Scientist: How does a binder grip a surface where hydrophobic side chains lie among charges and exposed loop backbone? That is the problem for this 76-residue minibinder against a SnoaL-like domain-containing protein.

The target is: MPSRREADGAEPESGRQGGDANGEGPGDERDKRGPVALARAYYGALDTGEYDRLRSLLDPGFVQNRPDRTFEGRDRFVAFMRDERPNTDTTHVVERVYPAGPGVAVRGRLLDADGEELFAFVDVFGVEDGRLTALETYAADS

The starting binder is: MRRRRLSREELDEYVEEFLEELPRYNPDKRRLGRNERARLLSRYASRDIIRELAERRGLSPDEARELRLLIMFRLV

Folding the sequences together gives this model.
């Protein structure tokens, strides 16, 4: 079925939009996934606790810099997210996405289990070979 | 902006002070799961309690904001 749609932004109702080729290519999903799709998958894996999936999105040398600490290496990062972070019951709300060549920046808010905002953020992702190589996280002032 | 800025070590000490007050907000002394404890910390930090700690320690508004953010990041 080459006409699968993405329910993205646009119009659900008068959506006579054509031109969607949902790229369900065989085998090389990693190589064909763009930076925006990688970033959304990253948040989804964290928010649902899918740590094997999270690991598969990251380059072995993945580095995250954030206000309180730096994580160096995919294995250390995933182990922390799986076993050590105190609050795993979060939701990343993506407010805007800024494609930037091979990478992407995302502005959003992190919510706790009660729907209350923990903080606003800007995440800047580096991407190579269909994997996330870097994440720089900035807190937004409110 | 004040000229004195807190070091990371000073902020970490204030984070620990904040966390030591958590039992006050569980008066029944129930054993809390990890996510329950994180929720209490989040609500505690998102109220005006950080303002009281900041006032007691003489922190500027910018320092108090930084302290809150570091506490929030330690939860995730």
């Amino acid at each position: 079925m080459p006409s699968r749609r993405e329910a993205d932004g646009a119009e659900p109702e008068s959506g006579r939009q054509g031109g969607d080729a949902n790229g369900e290519g065989p085998g090389d999903e990693r190589d064909k996934r763009g930076p925006v799709a990688l970033a959304r998958a990253y948040y989804g894996a964290l928010d649902t606790g899918e740590y094997d999936r999270l690991r598969s999105l990251l380059d072995p040398g993945f580095v995250q810099n954030r206000p309180d600490r730096t994580f160096e290496g995919r294995d250390r990062f995933v182990a922390f997210m799986r076993d050590e972070r105190p609050n795993t019951d979060t939701t990343h709300v993506v407010e805007r996405v800024y494609p930037a060549g091979p990478g992407v920046a995302v502005r959003g808010r992190l919510l706790d289990a009660d729907g209350e905002e923990l903080f606003a953020f800007v995440d800047v992702f580096g991407v190579e070979d269909g994997r996330l190589t870097a994440l720089e996280t900035y807190a937004a002032d409110s | 902006m004040r000229r004195r800025r807190l070091s990371r070590e000073e902020l970490d000490e204030y984070v620990e002070e904040f966390l030591e007050e958590l039992p006050r907000y569980n008066p029944d002394k129930r054993r809390l799961g990890r996510n329950e404890r994180a929720r209490l910390l989040s609500r505690y930090a998102s109220r005006d309690i950080i303002r009281e700690l900041a006032e007691r320690r003489g922190l500027s508004p910018d320092e108090a904001r930084e302290l809150r953010l570091l506490i929030m990041f330690r939860l995730v």

Colleague: Every structure here, and every verdict on whether a mutation strengthens, weakens or maintains binding, is computed rather than measured. Each variant is built from the incumbent, the best design so far, and compared with it.

Scientist: Binder M72, in helix 4, rests against target L118 and F119. What does M72K do?

Colleague: It is predicted to be harmless but no improvement, so the starting design stays. Lysine keeps that packing, hydrogen-bonds to the target's L118 backbone and forms a salt bridge with its D141, as does binder R68. The cost of desolvating these charges may offset the gain.

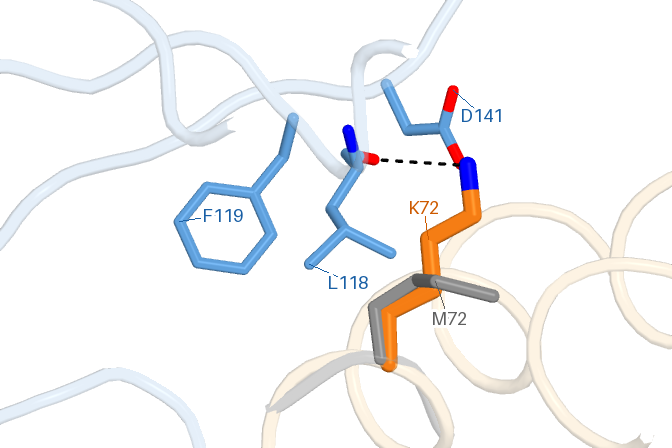
M72K beside target L118, F119 and D141, with the old side chain gray, the new one orange and target residues blue. In every panel, a dashed line is a polar contact in that particular model; the description keeps to bonds found in a majority of the models.

Scientist: Binder F73 hydrogen-bonds through its backbone to target R66 and lies against R66, P67, D68, F119, T137 and A139. What about F73V?

Colleague: Predicted affinity rises, making this the incumbent. Valine keeps the backbone bond but packs only against target R66 and F119. Binder R74 now bonds to the target's D68 backbone, while binder R68 and L69 reach target D141 and A140, respectively. A smaller side chain may let helix 4 settle better.

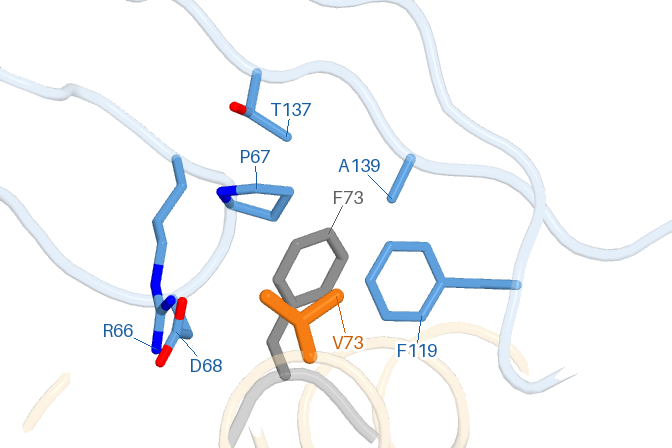
F73V with target R66, P67, D68, F119, T137 and A139.

Scientist: And R8E, S42A and M72K together? Binder R8 in helix 1 grazes target D68 and R69, S42 in helix 2 grazes target D112 and L118, and M72 now only brushes target L118 and F119.

Colleague: The set is predicted to be helpful, and all three carry forward. E8 meets target R69, plausibly a better charge match, while A42 stays marginal. K72 bonds to the target's L118 backbone and pairs with its D141. Binder R34 and N35 lose their hydrogen bonds to the target. No single mutation can take the credit.

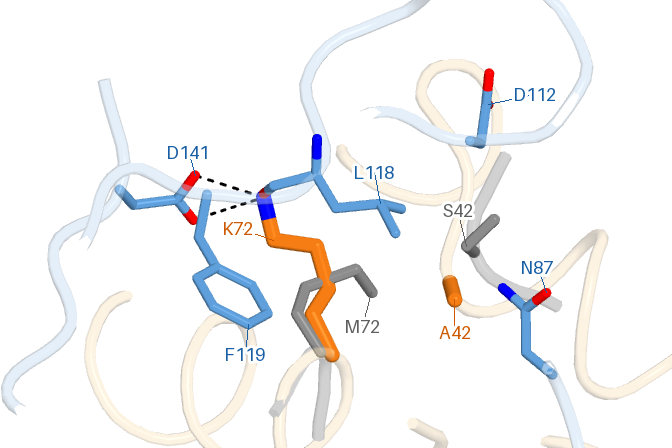
M72K and S42A with target N87, D112, L118, F119 and D141.

Scientist: Binder R68 pairs with target D141, and L75 touches target P86 and bonds backbone to backbone with N87. The terminal V76 bonds to target R66 and packs against N87, L110 and F119. How do R68K, L75V and V76I fare?

Colleague: Predicted affinity falls sharply. All those contacts persist, so they do not explain the loss.

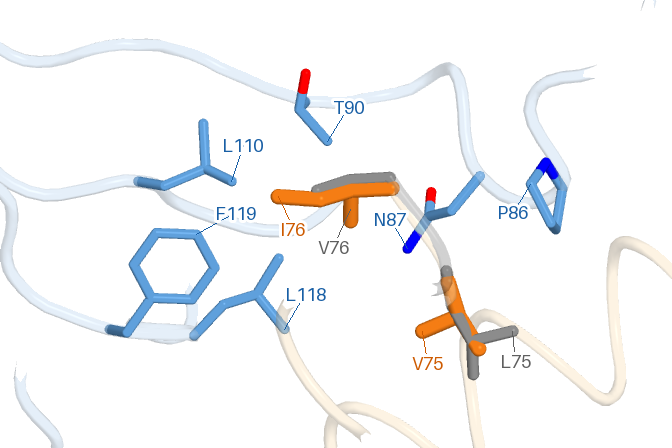
V76I and L75V with target P86, N87, L110 and F119.

Scientist: What of Y14H, R34K and R74S? Binder Y14 and R34 have no stable contacts. R74 holds target D68 by a salt bridge and a bond to its backbone, though it sits near the target's positive R69.

Colleague: Predicted affinity decreases. S74 still touches target D68 but makes neither polar interaction, and binder E8, R39 and V73 lose some packing. Releasing that aspartate is a likely cause, though the other mutations may contribute.

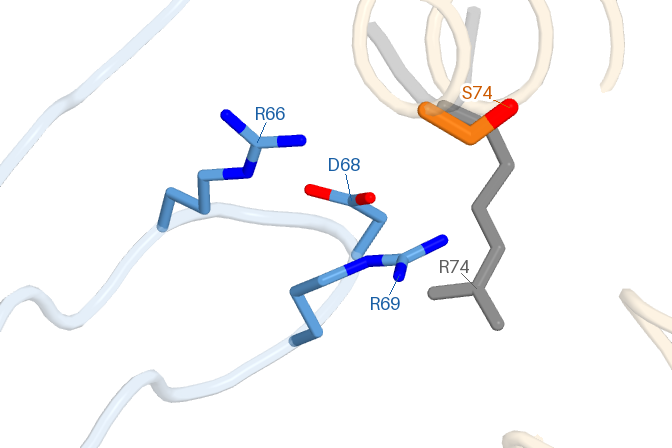
R74S with target R66, D68 and R69.

Scientist: Binder R39 leans on target N87, R47 in helix 3 has no lasting contact, and R74 holds target D68. What happens with R39I, R47H and R74E?

Colleague: They are predicted to be very harmful, and the binder cannot be placed reliably. Glutamate might be repelled by target D68, but that is inference from the incumbent's structure.

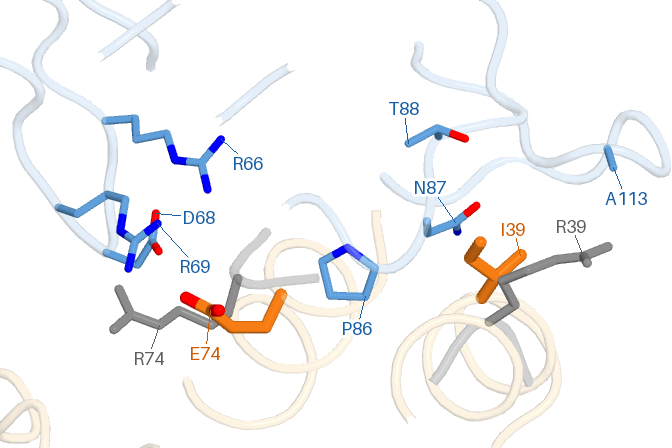
R74E and R39I laid onto the earlier design's pose, with target D68, R69, P86 and N87.

Scientist: Binder L70, in helix 4, covers target P67 and D68. Does L70Q matter?

Colleague: Predicted affinity is about level, and the incumbent stays. Glutamine has no steady contact and binder V73 loses its backbone bond, but binder L11 reaches target D68, and R34 reaches target R85 and P86. Those gains may compensate.

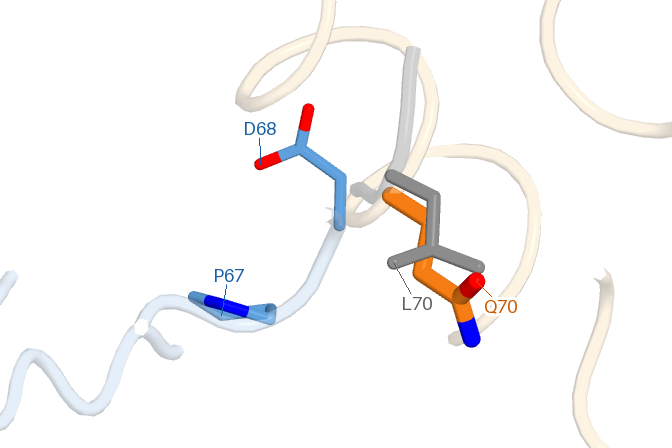
L70Q with target P67 and D68.

Scientist: How about R43S, K72Y and L75I? Binder R43, in helix 2, forms salt bridges with target D112 and D114. K72 engages target L118 and D141, and L75 meets target P86 and N87.

Colleague: Predicted affinity falls steeply, with no trustworthy pose. Neither serine nor tyrosine can supply the old salt bridges, which may matter, but their effects cannot be separated from L75I.

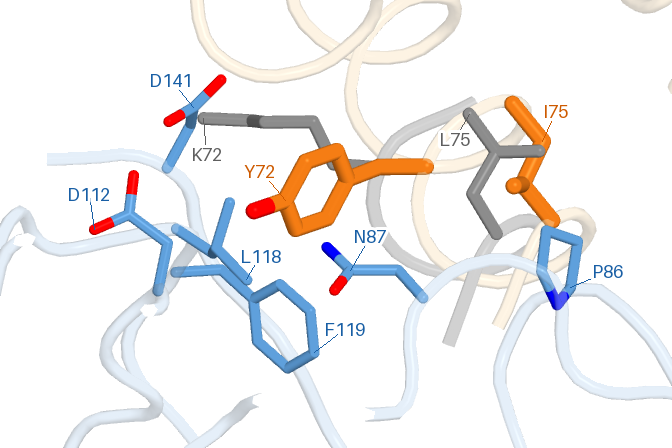
K72Y and L75I laid onto the earlier design's pose, with target P86, N87, L118 and D141.

Scientist: Binder L69 contacts target F119 and A139 through D141, V73 sits on target R66, P67 and F119, and R74 pairs with target D68. What do L69I, V73A and R74Y give?

Colleague: A large decrease in predicted affinity. I69 and A73 both lose target F119, Y74 trades target D68 for packing against R69, and binder V76 loses its bond to target R66. Helix 4 seems to loosen at several points together.

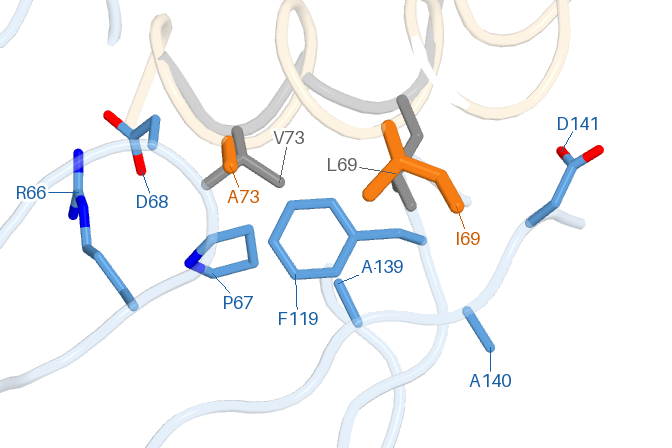
V73A and L69I with target R66, P67, F119, A139 and D141.

Scientist: And E8Q, R39F and L70Q? Binder E8 touches target R69, R39 touches target N87, and L70 covers target P67 and D68.

Colleague: This combination is predicted to be strongly harmful. F39 lies against target P86 and N87, but both glutamines only skim the surface, and binder R74 loses its polar hold on target D68. Since L70Q alone is tolerated, the other mutations or the combination are probably responsible.

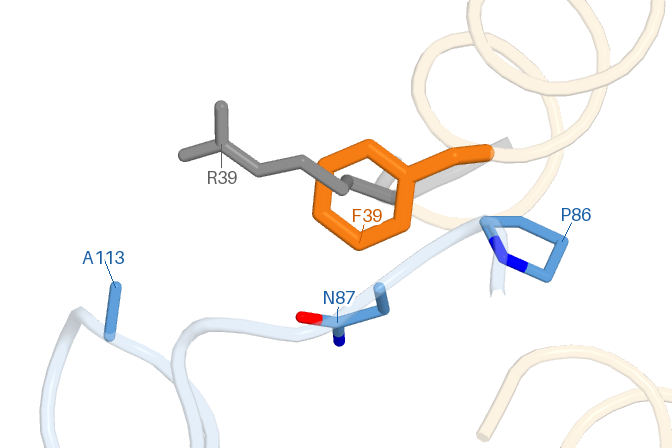
R39F with target P86, N87 and A113.

Scientist: Consider E8D, R43I and V73A. The old residues meet, respectively, the target's R69, its D112 and D114, and its R66, P67 and F119. What follows?

Colleague: Predicted affinity falls a long way, and no dependable pose emerges. Lost salt bridges and an undersized side chain at binder position 73 are plausible causes, neither tested alone.

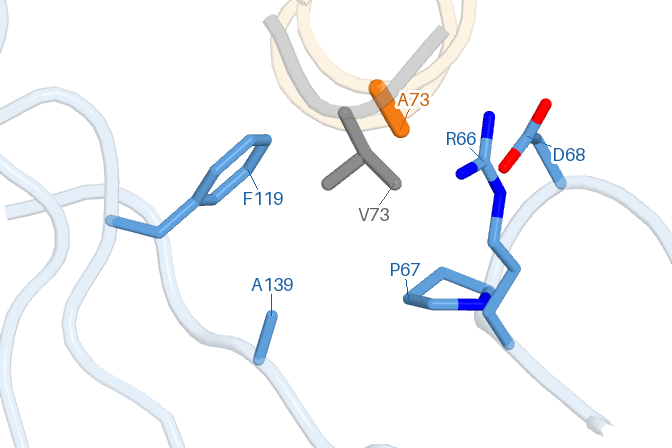
V73A with target R66, P67, D68, F119 and A139.

Scientist: What about V73I alone, where valine sits on target R66, P67 and F119?

Colleague: Predicted affinity hardly changes, so valine stays. Isoleucine keeps the backbone bond and adds target D68 and A139 to its packing. The position appears to suit a medium, branched side chain, with no reward for extra contact.

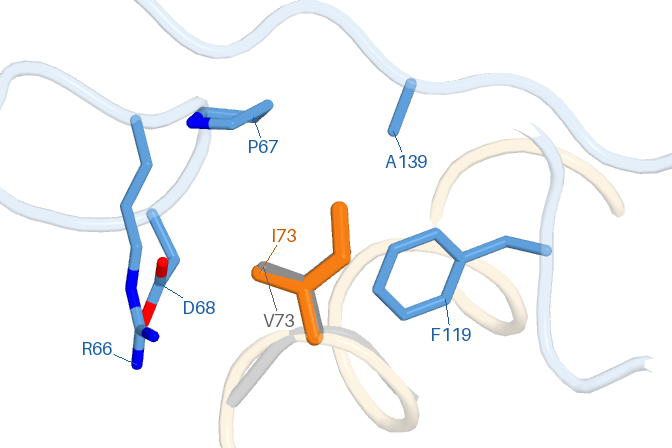
V73I with target R66, P67, D68, F119 and A139.

Scientist: Binder V76 nestles against target N87, L110 and F119, with its backbone bonded to R66. How does V76D do?

Colleague: It is predicted to be harmful. Aspartate keeps the backbone bond and still meets target L110 and F119, but loses N87. Holding a charge against hydrophobic residues probably carries a desolvation cost.

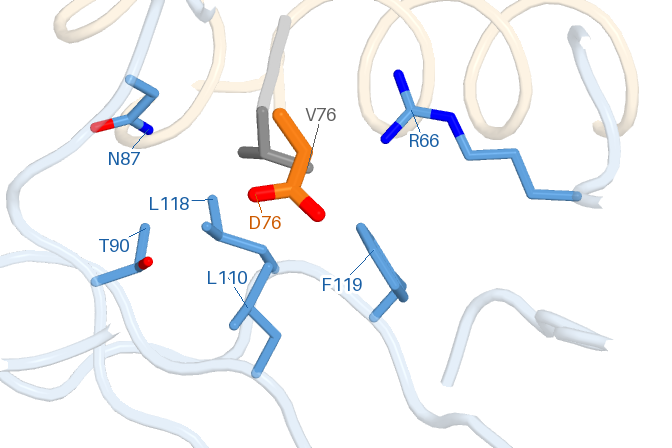
V76D with target R66, N87, L110 and F119.

Scientist: Binder E8 lies against target R69. What does E8I change?

Colleague: Predicted affinity falls. Isoleucine leaves target R69 and only grazes D68, while binder V73 loses its packing against target R66. Glutamate may simply suit this charged edge better than a hydrophobic group does.

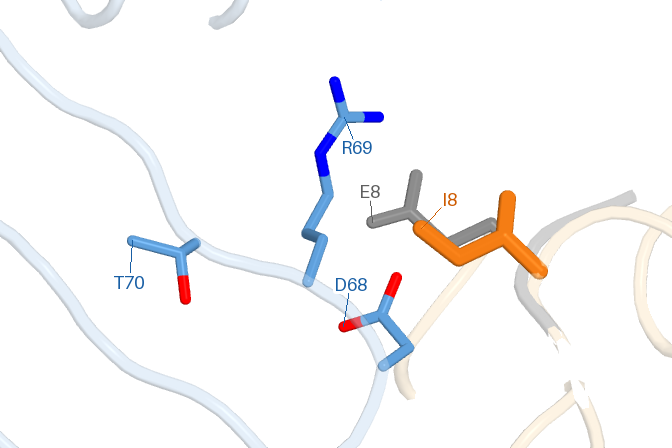
E8I with target D68, R69 and T70.

Scientist: And E8S, R39V and L75D? Binder E8 meets target R69, R39 meets target N87, and L75 rests on target P86 while bonding to the N87 backbone.

Colleague: Predicted affinity decreases greatly, leaving the pose uncertain. Aspartate would be a poor packing partner for proline, though any of the three could contribute.

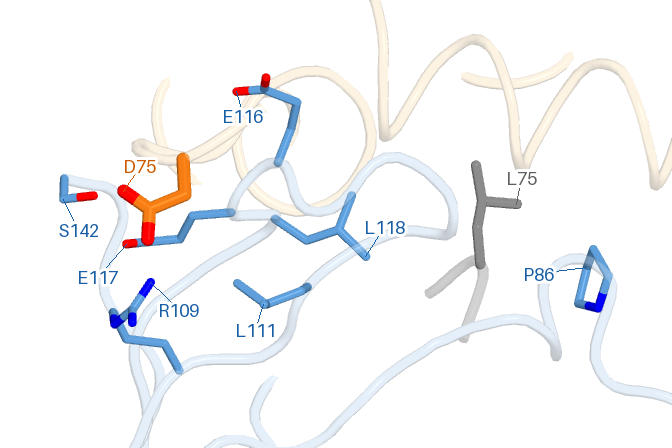
L75D laid onto the earlier design's pose, with target residues including P86, L111 and L118.

Scientist: What comes of E8D, L11I and L70M? Binder E8 touches target R69, its helix 1 neighbor L11 brushes target D68, and L70 covers target P67 and D68.

Colleague: They are predicted to be very harmful. D8 loses target R69, although I11 and binder V73 now pack against target D68, and M70 keeps leucine's contacts. These modest shifts do not readily explain so large a loss.

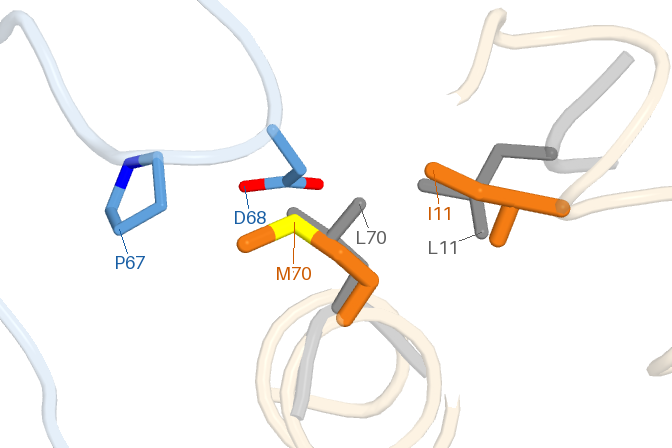
L70M and L11I with target P67 and D68.

Scientist: Binder N35 just reaches target P86, R47 has no stable partner, and L75 meets target P86 and N87. How about N35D, R47I and L75N?

Colleague: There is a steep fall in predicted affinity. N75 preserves leucine's contacts, while D35 and I47 make no steady ones. Binder R39 loses target N87, and R74 loses its packing and hydrogen bond with target D68. The disturbance seems to spread, but its source is unclear.

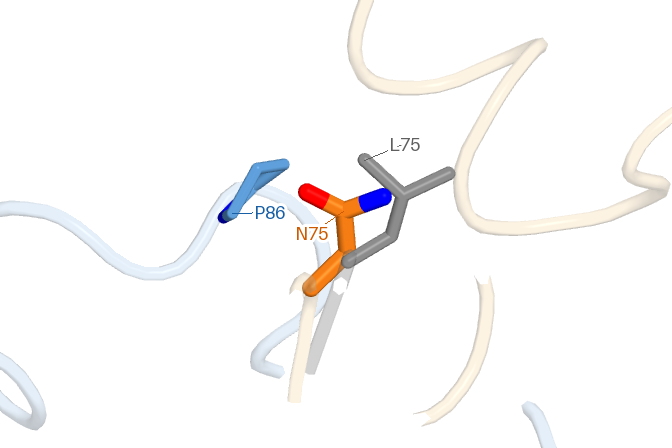
L75N with target P86.

Scientist: What does V76E do, given valine's backbone bond to target R66 and its packing against N87, L110 and F119?

Colleague: Predicted affinity decreases. Glutamate gains a salt bridge with target R66 and a backbone bond with N87, but binder V73 and L75 lose their own backbone bonds to those residues. The new pairing seems to displace existing ones, while leaving a charge beside target L110 and F119.

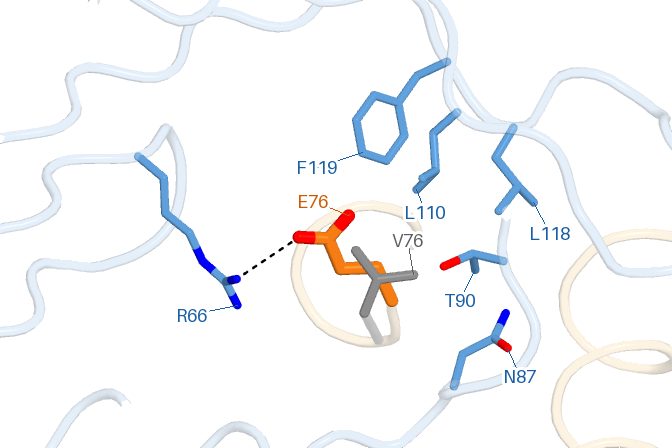
V76E with target R66, N87, L110 and F119.

Scientist: And L11K, R34K and R47P? Binder L11 brushes target D68, while R34 and R47 have no steady contacts.

Colleague: Predicted affinity increases, and this variant becomes the incumbent. K11 and P47 make no stable contact. K34 hydrogen-bonds to the target's R85 backbone, and binder N35 regains its bonds to target T88 and touches D89. Binder E8, R39 and L69 lose packing against target R69, N87 and D141, respectively. Helix 2 may sit better on the target's loop, but R34K is not isolated and also appears in a losing variant.

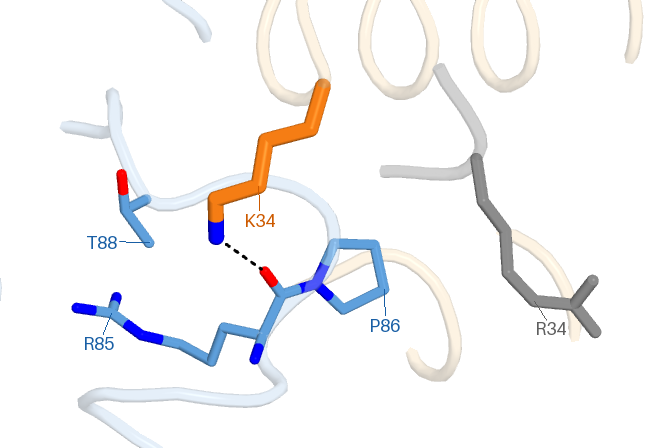
R34K with target R85, P86 and T88, the old binder laid onto the new pose.

Scientist: Which design is best overall?

Colleague: This incumbent, whose predicted affinity is far above the starting design's and whose interface is confidently modelled. It carries R8E, L11K, R34K, S42A, R47P, M72K and F73V.

Its sequence is: MRRRRLSEEEKDEYVEEFLEELPRYNPDKRRLGKNERARLLARYASPDIIRELAERRGLSPDEARELRLLIKVRLV

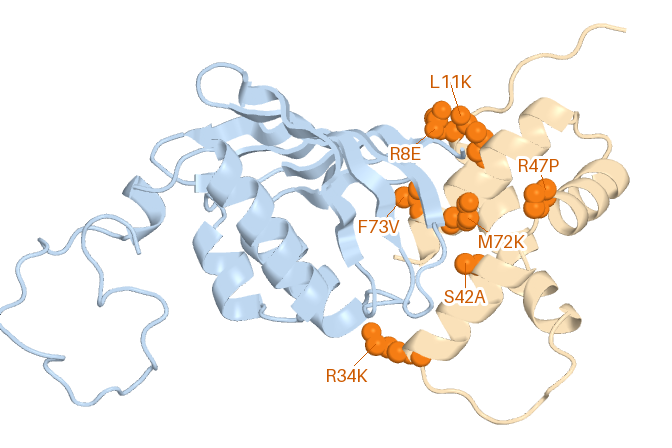
The whole final complex, with the target pale blue, the binder pale orange and side chains that differ from the start as orange spheres.

Scientist: So what does this target want from a binder?

Colleague: The predictions favor compact hydrophobic side chains around target F119: valine or isoleucine at binder position 73, and valine at 76, which also meets target L110. Binder L69 covers target A139 and A140, while L70 covers target P67 and D68 but tolerates glutamine. The backbones of binder L75 and V76 bond to target N87 and R66, respectively.

Around that center, they favor positive side chains facing aspartates: binder R68 and K72 at target D141, R74 at target D68, and R39 and R43 at target D114. Binder K34 and N35 supply hydrogen bonds to the target's loop at R85 and T88.

They disfavor phenylalanine at binder position 73, an acid at 76 and isoleucine in place of glutamate at 8. Every variant replacing binder R39, R43, R74 or L75 also loses predicted affinity, though always alongside other mutations, so the case for keeping each is less direct.